Substitutions in an antibody Fv against a Streptomyces siderophore-interacting protein

Target sequence: MRITLAVHMETGDRAGASDDLYGWLRQDPELRGLVRRESPLDAPAGAMGASSEVLTLVLAPDGPTAAVGAAVVVWLQNRRGNQTVTIHQPTGTQVVVSAEQVRALTAQGATELAQRVAEALQQ

Starting Fv: VH: QVQLVQSGAEVKKPGASVKVSCKAFGYDFTFFSIHWVRQAPGQGLEWVGWIFPVIGETNYAQKFQGRVTMTRDTSISTAYMELSRLRSDDTAVYYCARNLPFYAAWAIWGQGTMVTVSS VL: DIQMTQSPSSVSASVGDRVTIACRASESISNNLNWYQQRPGKAPQLLIYAASKLHSGVPSRFSGSGSGTDFTLTINSLQPEDFATYYCQQTRVAGFTFGGGTKLEIK

The site on the siderophore-interacting protein centres on the strands and connecting loop from Thr86 to Val96, together with strand residues Arg2, Ala6 and His8 and part of the C-terminal helix. Binder residues are labelled VH or VL, and all others belong to the target. Numbering is sequential along each chain and follows no antibody scheme. All structures here are predicted, and every outcome is computed from them rather than measured.

In the starting model, CDR-H1 lies against His8, Gln94 and Val96. In CDR-H2, VH Trp50 covers Pro90 and Gly92, VH Phe52 meets His88, and VH Glu57 forms a salt bridge with Arg2. VH Phe102 in CDR-H3 reaches Val95 and the helix, while VL Phe96 rests on Thr91.

1. VH V54D is expected to enhance affinity greatly over the starting Fv. In CDR-H2, the valine makes a nonpolar contact with Ala6, whereas the aspartate sits against His8 and His88 and hydrogen-bonds to both. A carboxylate is a good acceptor for histidine NH groups, which probably explains the gain. Nearby, VH Thr30 trades its bond to His8 for a backbone bond to Gln94, and VH Phe52 adds contact with Gly92 and Gln94. This variant becomes the current lead.

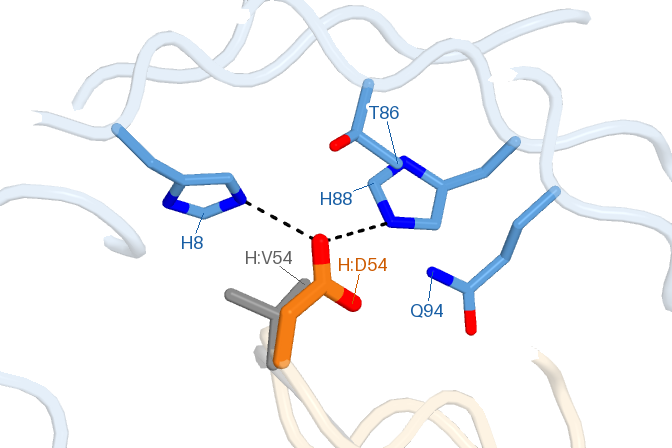
VH V54D beside target His8, Thr86, His88 and Gln94, with the old binder overlaid on the new pose, the old side chain gray, the new one orange and target residues blue. The close-ups each come from a single predicted structure, whose polar contacts are dashed; the discussion ignores those that don't recur across predictions.

2. VH W50H/D54T is expected to reduce affinity sharply. In the current lead, VH Trp50 covers Gly92 and VH Asp54 bonds to the histidine pair, but the variant cannot be placed reliably on the target. A smaller ring and the loss of the carboxylate could each contribute, and this round does not separate them. Neither substitution is kept.

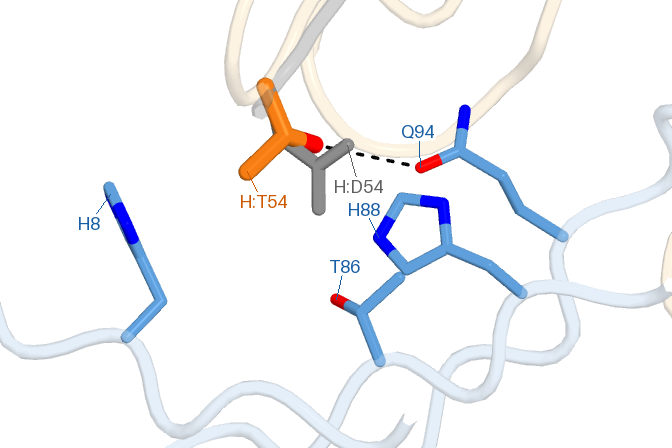
VH D54T with target His8, Thr86, His88 and Gln94.

3. With VH F31K/S33A in CDR-H1, predicted affinity is enhanced. VH Lys31 lies against Val96 as the phenylalanine does, presumably using the aliphatic part of its side chain. VH Ala33 gives up the serine's hydrogen bond to the Gly92 backbone, nestles against that glycine, and retains its own backbone bond to Gln94. VH Trp50 also gains a bond to the Pro90 backbone. A better fit against the loop is plausible, though neither substitution can be credited alone. Both enter the current lead.

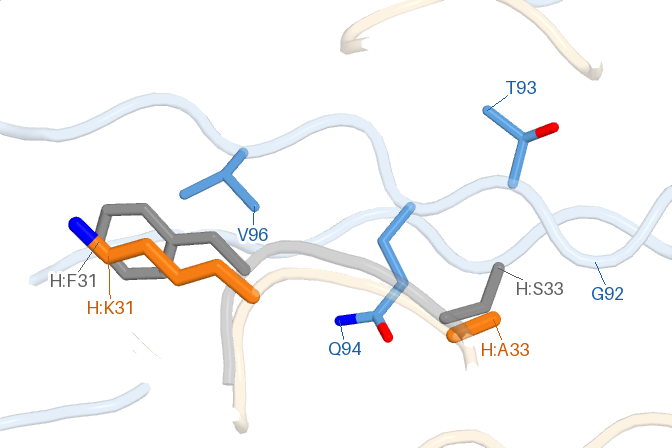
VH F31K/S33A with target Gly92, Thr93, Gln94 and Val96.

4. VH F102Y leaves expected affinity essentially unchanged. In the current lead, this CDR-H3 phenylalanine contacts Val95, Arg116 and Ala120, and its backbone bonds to Gln123. Tyrosine retains only Val95 and Ala120, which suggests that an aromatic ring on these nonpolar residues does most of the work here. The phenylalanine stays.

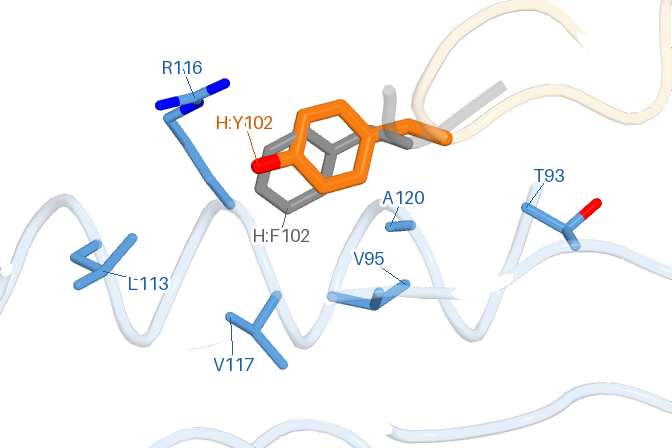
VH F102Y among target residues including Val95, Arg116, Val117 and Ala120.

5. A large reduction in affinity is predicted for VH F52L. The phenylalanine spans His88, Gly92 and Gln94 from CDR-H2, and with leucine the model finds no dependable binding arrangement. Leucine is also hydrophobic, so the breadth and flatness of the ring probably matter on this surface. The current lead stands.

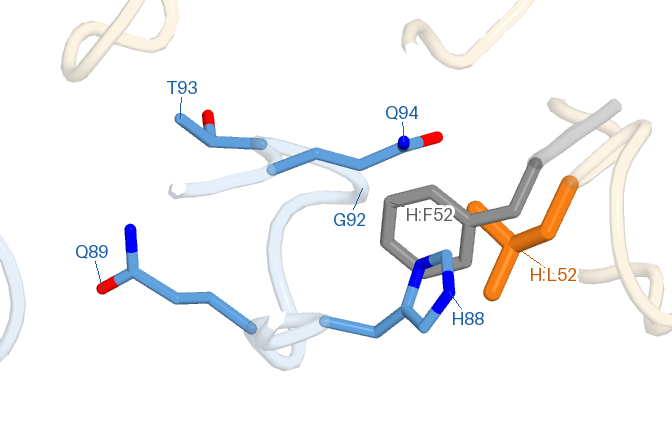
VH F52L with target His88, Gln89, Gly92, Thr93 and Gln94.

6. VH A33N/P53V is expected to reduce affinity. VH Asn33 keeps the backbone bond to Gln94 and adds hydrogen bonds to His88, Gln94 and the Gly92 backbone. In CDR-H2, VH Val53 loses the proline's faint contact with Gln94. Meanwhile, VH Thr30 and VH Phe52 let go of Gln94, and VH Lys31 gains a backbone bond to it. The larger asparagine may unsettle its neighbours, or the valine may reshape its loop. The added hydrogen bonds evidently do not compensate, and the pair is dropped.

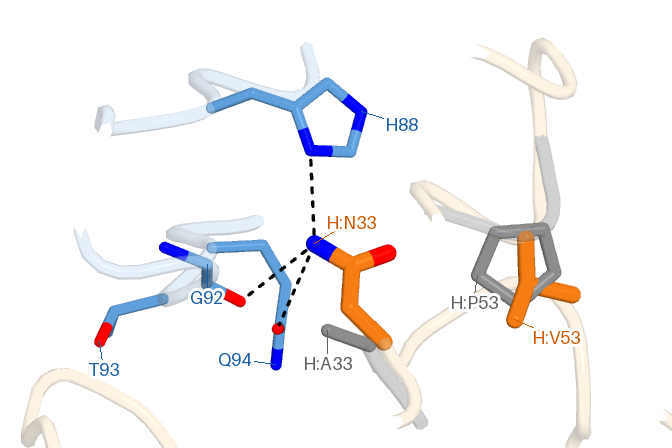
VH A33N/P53V with target His88, Gly92, Thr93 and Gln94.

7. VH D54L is expected to reduce affinity severely. The aspartate's bonds to His8 and His88 are impossible for a leucine side chain, and no trustworthy complex emerges. This single substitution agrees with round 1: both hydrophobic residues fare far worse than aspartate, consistent with the histidines favoring a charged acceptor. VH Asp54 is retained.

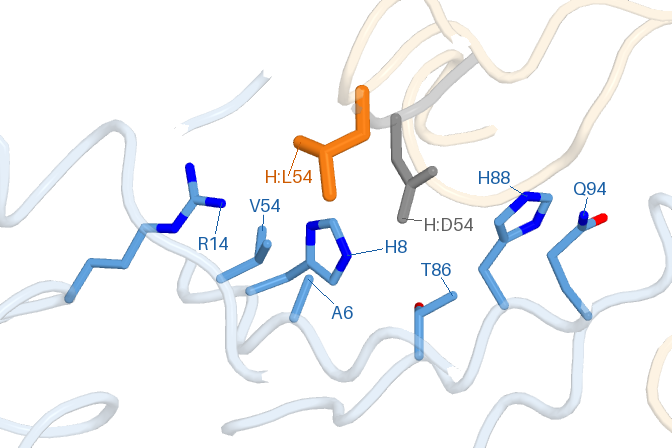
VH D54L near target residues including Ala6, His8, Thr86, His88 and Gln94.

8. For VH A33E, the prediction is greatly reduced affinity. The alanine sits directly against Gly92 with its backbone bonded to Gln94, while the glutamate variant has no well-defined position on the target. So close an approach probably leaves little room or water for a long, charged side chain. The current lead keeps alanine.

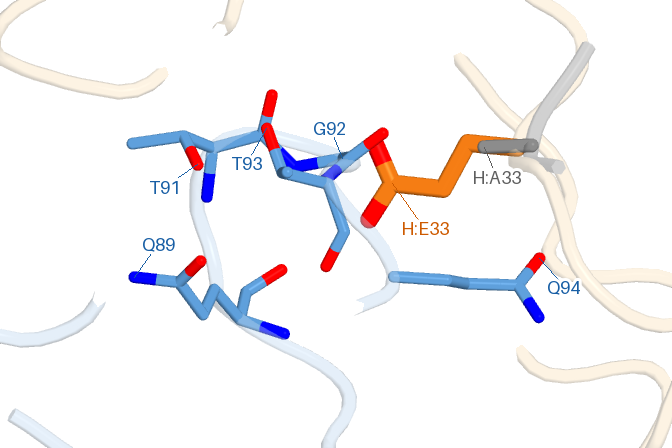
VH A33E overlaid on the earlier design's pose, with target Gln89, Thr91, Gly92, Thr93 and Gln94.

9. VH D54T/I55H reduces predicted affinity by a wide margin. It replaces both the aspartate that bonds to the histidines and the adjacent isoleucine that leans on His88, and the resulting model is too uncertain to assign contacts. As in round 2, a short, neutral threonine may be unable to bridge the histidines, although each round includes another substitution. Neither is carried forward.

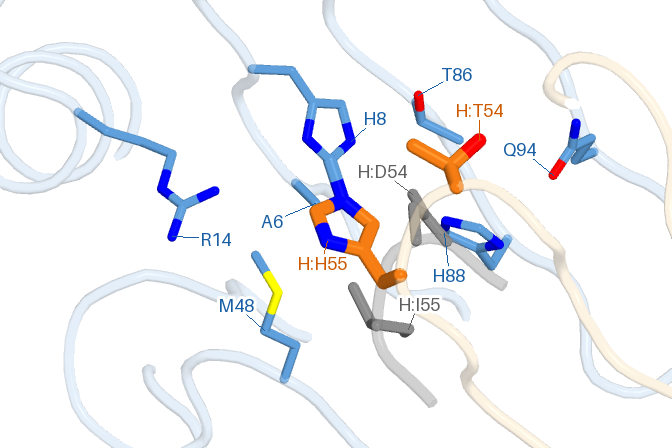
VH D54T/I55H near target residues including Ala6, His8, Thr86 and His88.

10. In CDR-H3, VH N99T/F102Q is expected to reduce affinity. VH Asn99 only grazes Gly92 and Thr93, and the threonine grazes Thr93 alone. VH Gln102 loses the ring's contacts with Val95, Arg116 and Ala120 and merely brushes Gln123. New hydrogen bonds from the VH Lys31 backbone to Gln94 and from VH Glu57 to Thr4 do not make up the difference. Since tyrosine is tolerated, lost aromatic packing is a likely cause, but it is not isolated here. The current lead is unchanged.

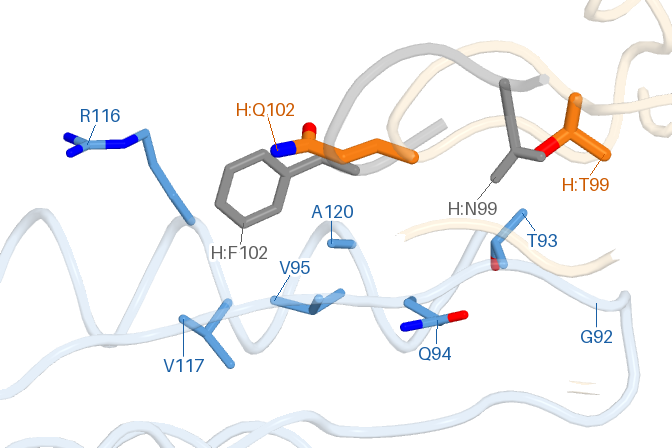
VH N99T/F102Q with target residues including Gly92, Thr93, Val95, Arg116 and Ala120.

11. VH F52Y/N59D brings a steep reduction in expected affinity. VH Tyr52 preserves the phenylalanine's contacts and adds hydrogen bonds to the backbones of Gln89 and Thr93. Further along CDR-H2, VH residue 59 scarcely reaches Pro90 as either asparagine or aspartate. The contacts do not explain this result. Burying a hydroxyl or adding a negative charge could carry a cost, and both substitutions are set aside.

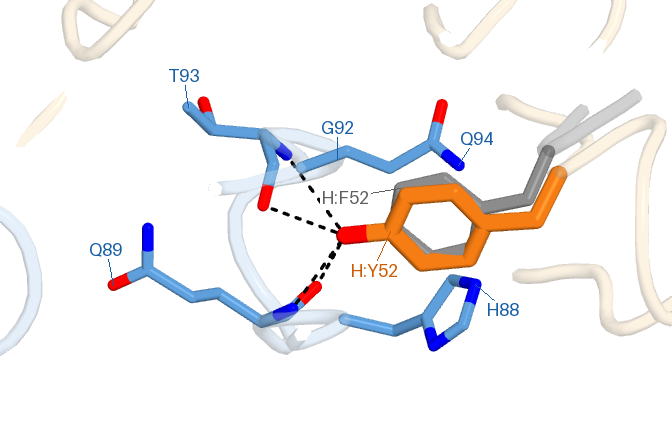
VH F52Y with target His88, Gln89, Gly92, Thr93 and Gln94.

12. VH P53S is expected to enhance affinity. Where the proline only skims Gln94, the serine hydrogen-bonds to it through its backbone, and VH His35 gains contact with Gly92. Replacing proline frees a backbone NH and relaxes the loop, which may permit the new bond. Valine makes no such bond in round 6, so small size or the accompanying substitution may also matter. The serine joins the current lead.

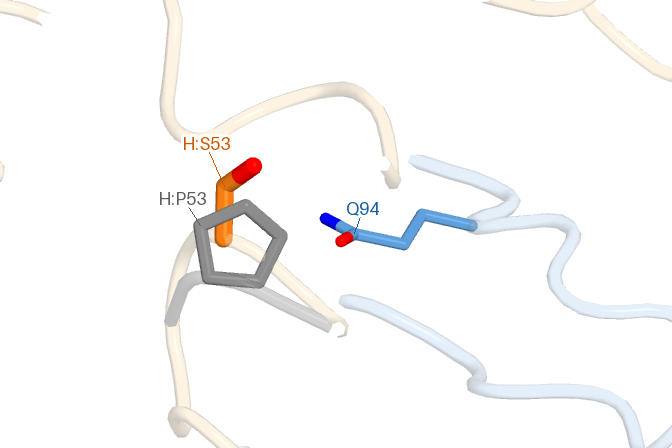
VH P53S with target Gln94.

13. No appreciable change in affinity is predicted for VL A94V. This CDR-L3 alanine has no persistent contact with the target, while valine reaches Pro90. The small added nonpolar contact seems to be worth little, and it is not adopted.

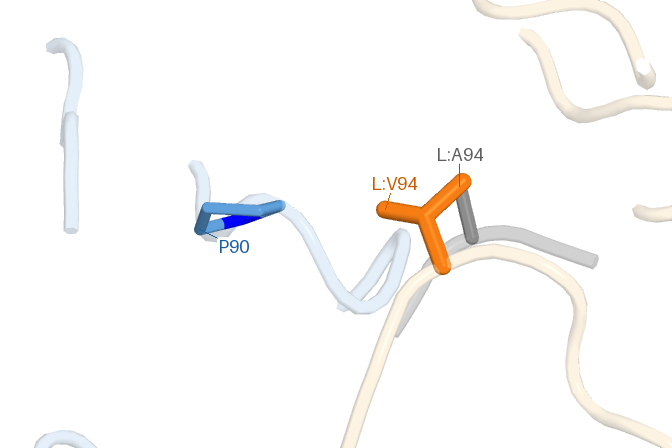
VL A94V with target Pro90.

14. VH S53L/D54G is expected to reduce affinity greatly. The serine bonds to Gln94 and the aspartate to His8 and His88, but their replacements yield no reliable bound structure. Losing the carboxylate fits the earlier rounds, although leucine's bulk and glycine's flexibility may also disturb CDR-H2. The variant is discarded.

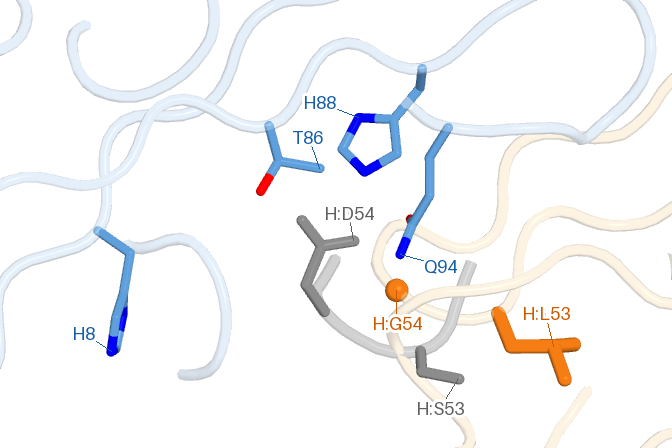
VH S53L/D54G with target His8, Thr86, His88 and Gln94.

The best design overall comes from round 12. It carries VH F31K/S33A/P53S/V54D with VL unchanged, has a confidently modelled interface, and is predicted to bind far more strongly than the starting Fv.

Final Fv: VH: QVQLVQSGAEVKKPGASVKVSCKAFGYDFTKFAIHWVRQAPGQGLEWVGWIFSDIGETNYAQKFQGRVTMTRDTSISTAYMELSRLRSDDTAVYYCARNLPFYAAWAIWGQGTMVTVSS VL: DIQMTQSPSSVSASVGDRVTIACRASESISNNLNWYQQRPGKAPQLLIYAASKLHSGVPSRFSGSGSGTDFTLTINSLQPEDFATYYCQQTRVAGFTFGGGTKLEIK

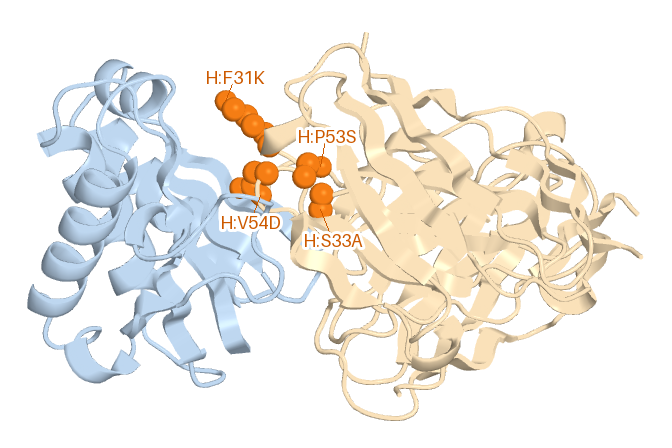
The whole final complex, with the target pale blue, the binder pale orange and side chains that differ from the start shown as orange spheres.

The predictions favor a binder anchored by CDR-H2, with aspartate at VH 54 bridging His8 and His88, and phenylalanine at VH 52 lying across His88, Gly92 and Gln94. They also favor small residues at VH 33 and VH 53, here alanine and serine, whose backbones join that of VH Thr30 in bonding to Gln94. Either phenylalanine or tyrosine suits VH 102 against Val95 and Ala120, and lysine is accommodated at VH 31 beside Val96. VH His35, VH Trp50 and VL Phe96 cover the loop from Pro90 to Gly92, and VH Glu57 pairs with Arg2, though no round tests these alone.

The clearest things to avoid are a hydrophobic residue at VH 54, leucine at VH 52 and glutamate at VH 33. Every paired substitution that removes VH Asp54 is also disfavored, as are VH A33N/P53V, VH N99T/F102Q and VH F52Y/N59D. Extra contacts or hydrogen bonds do not by themselves raise predicted affinity at this site.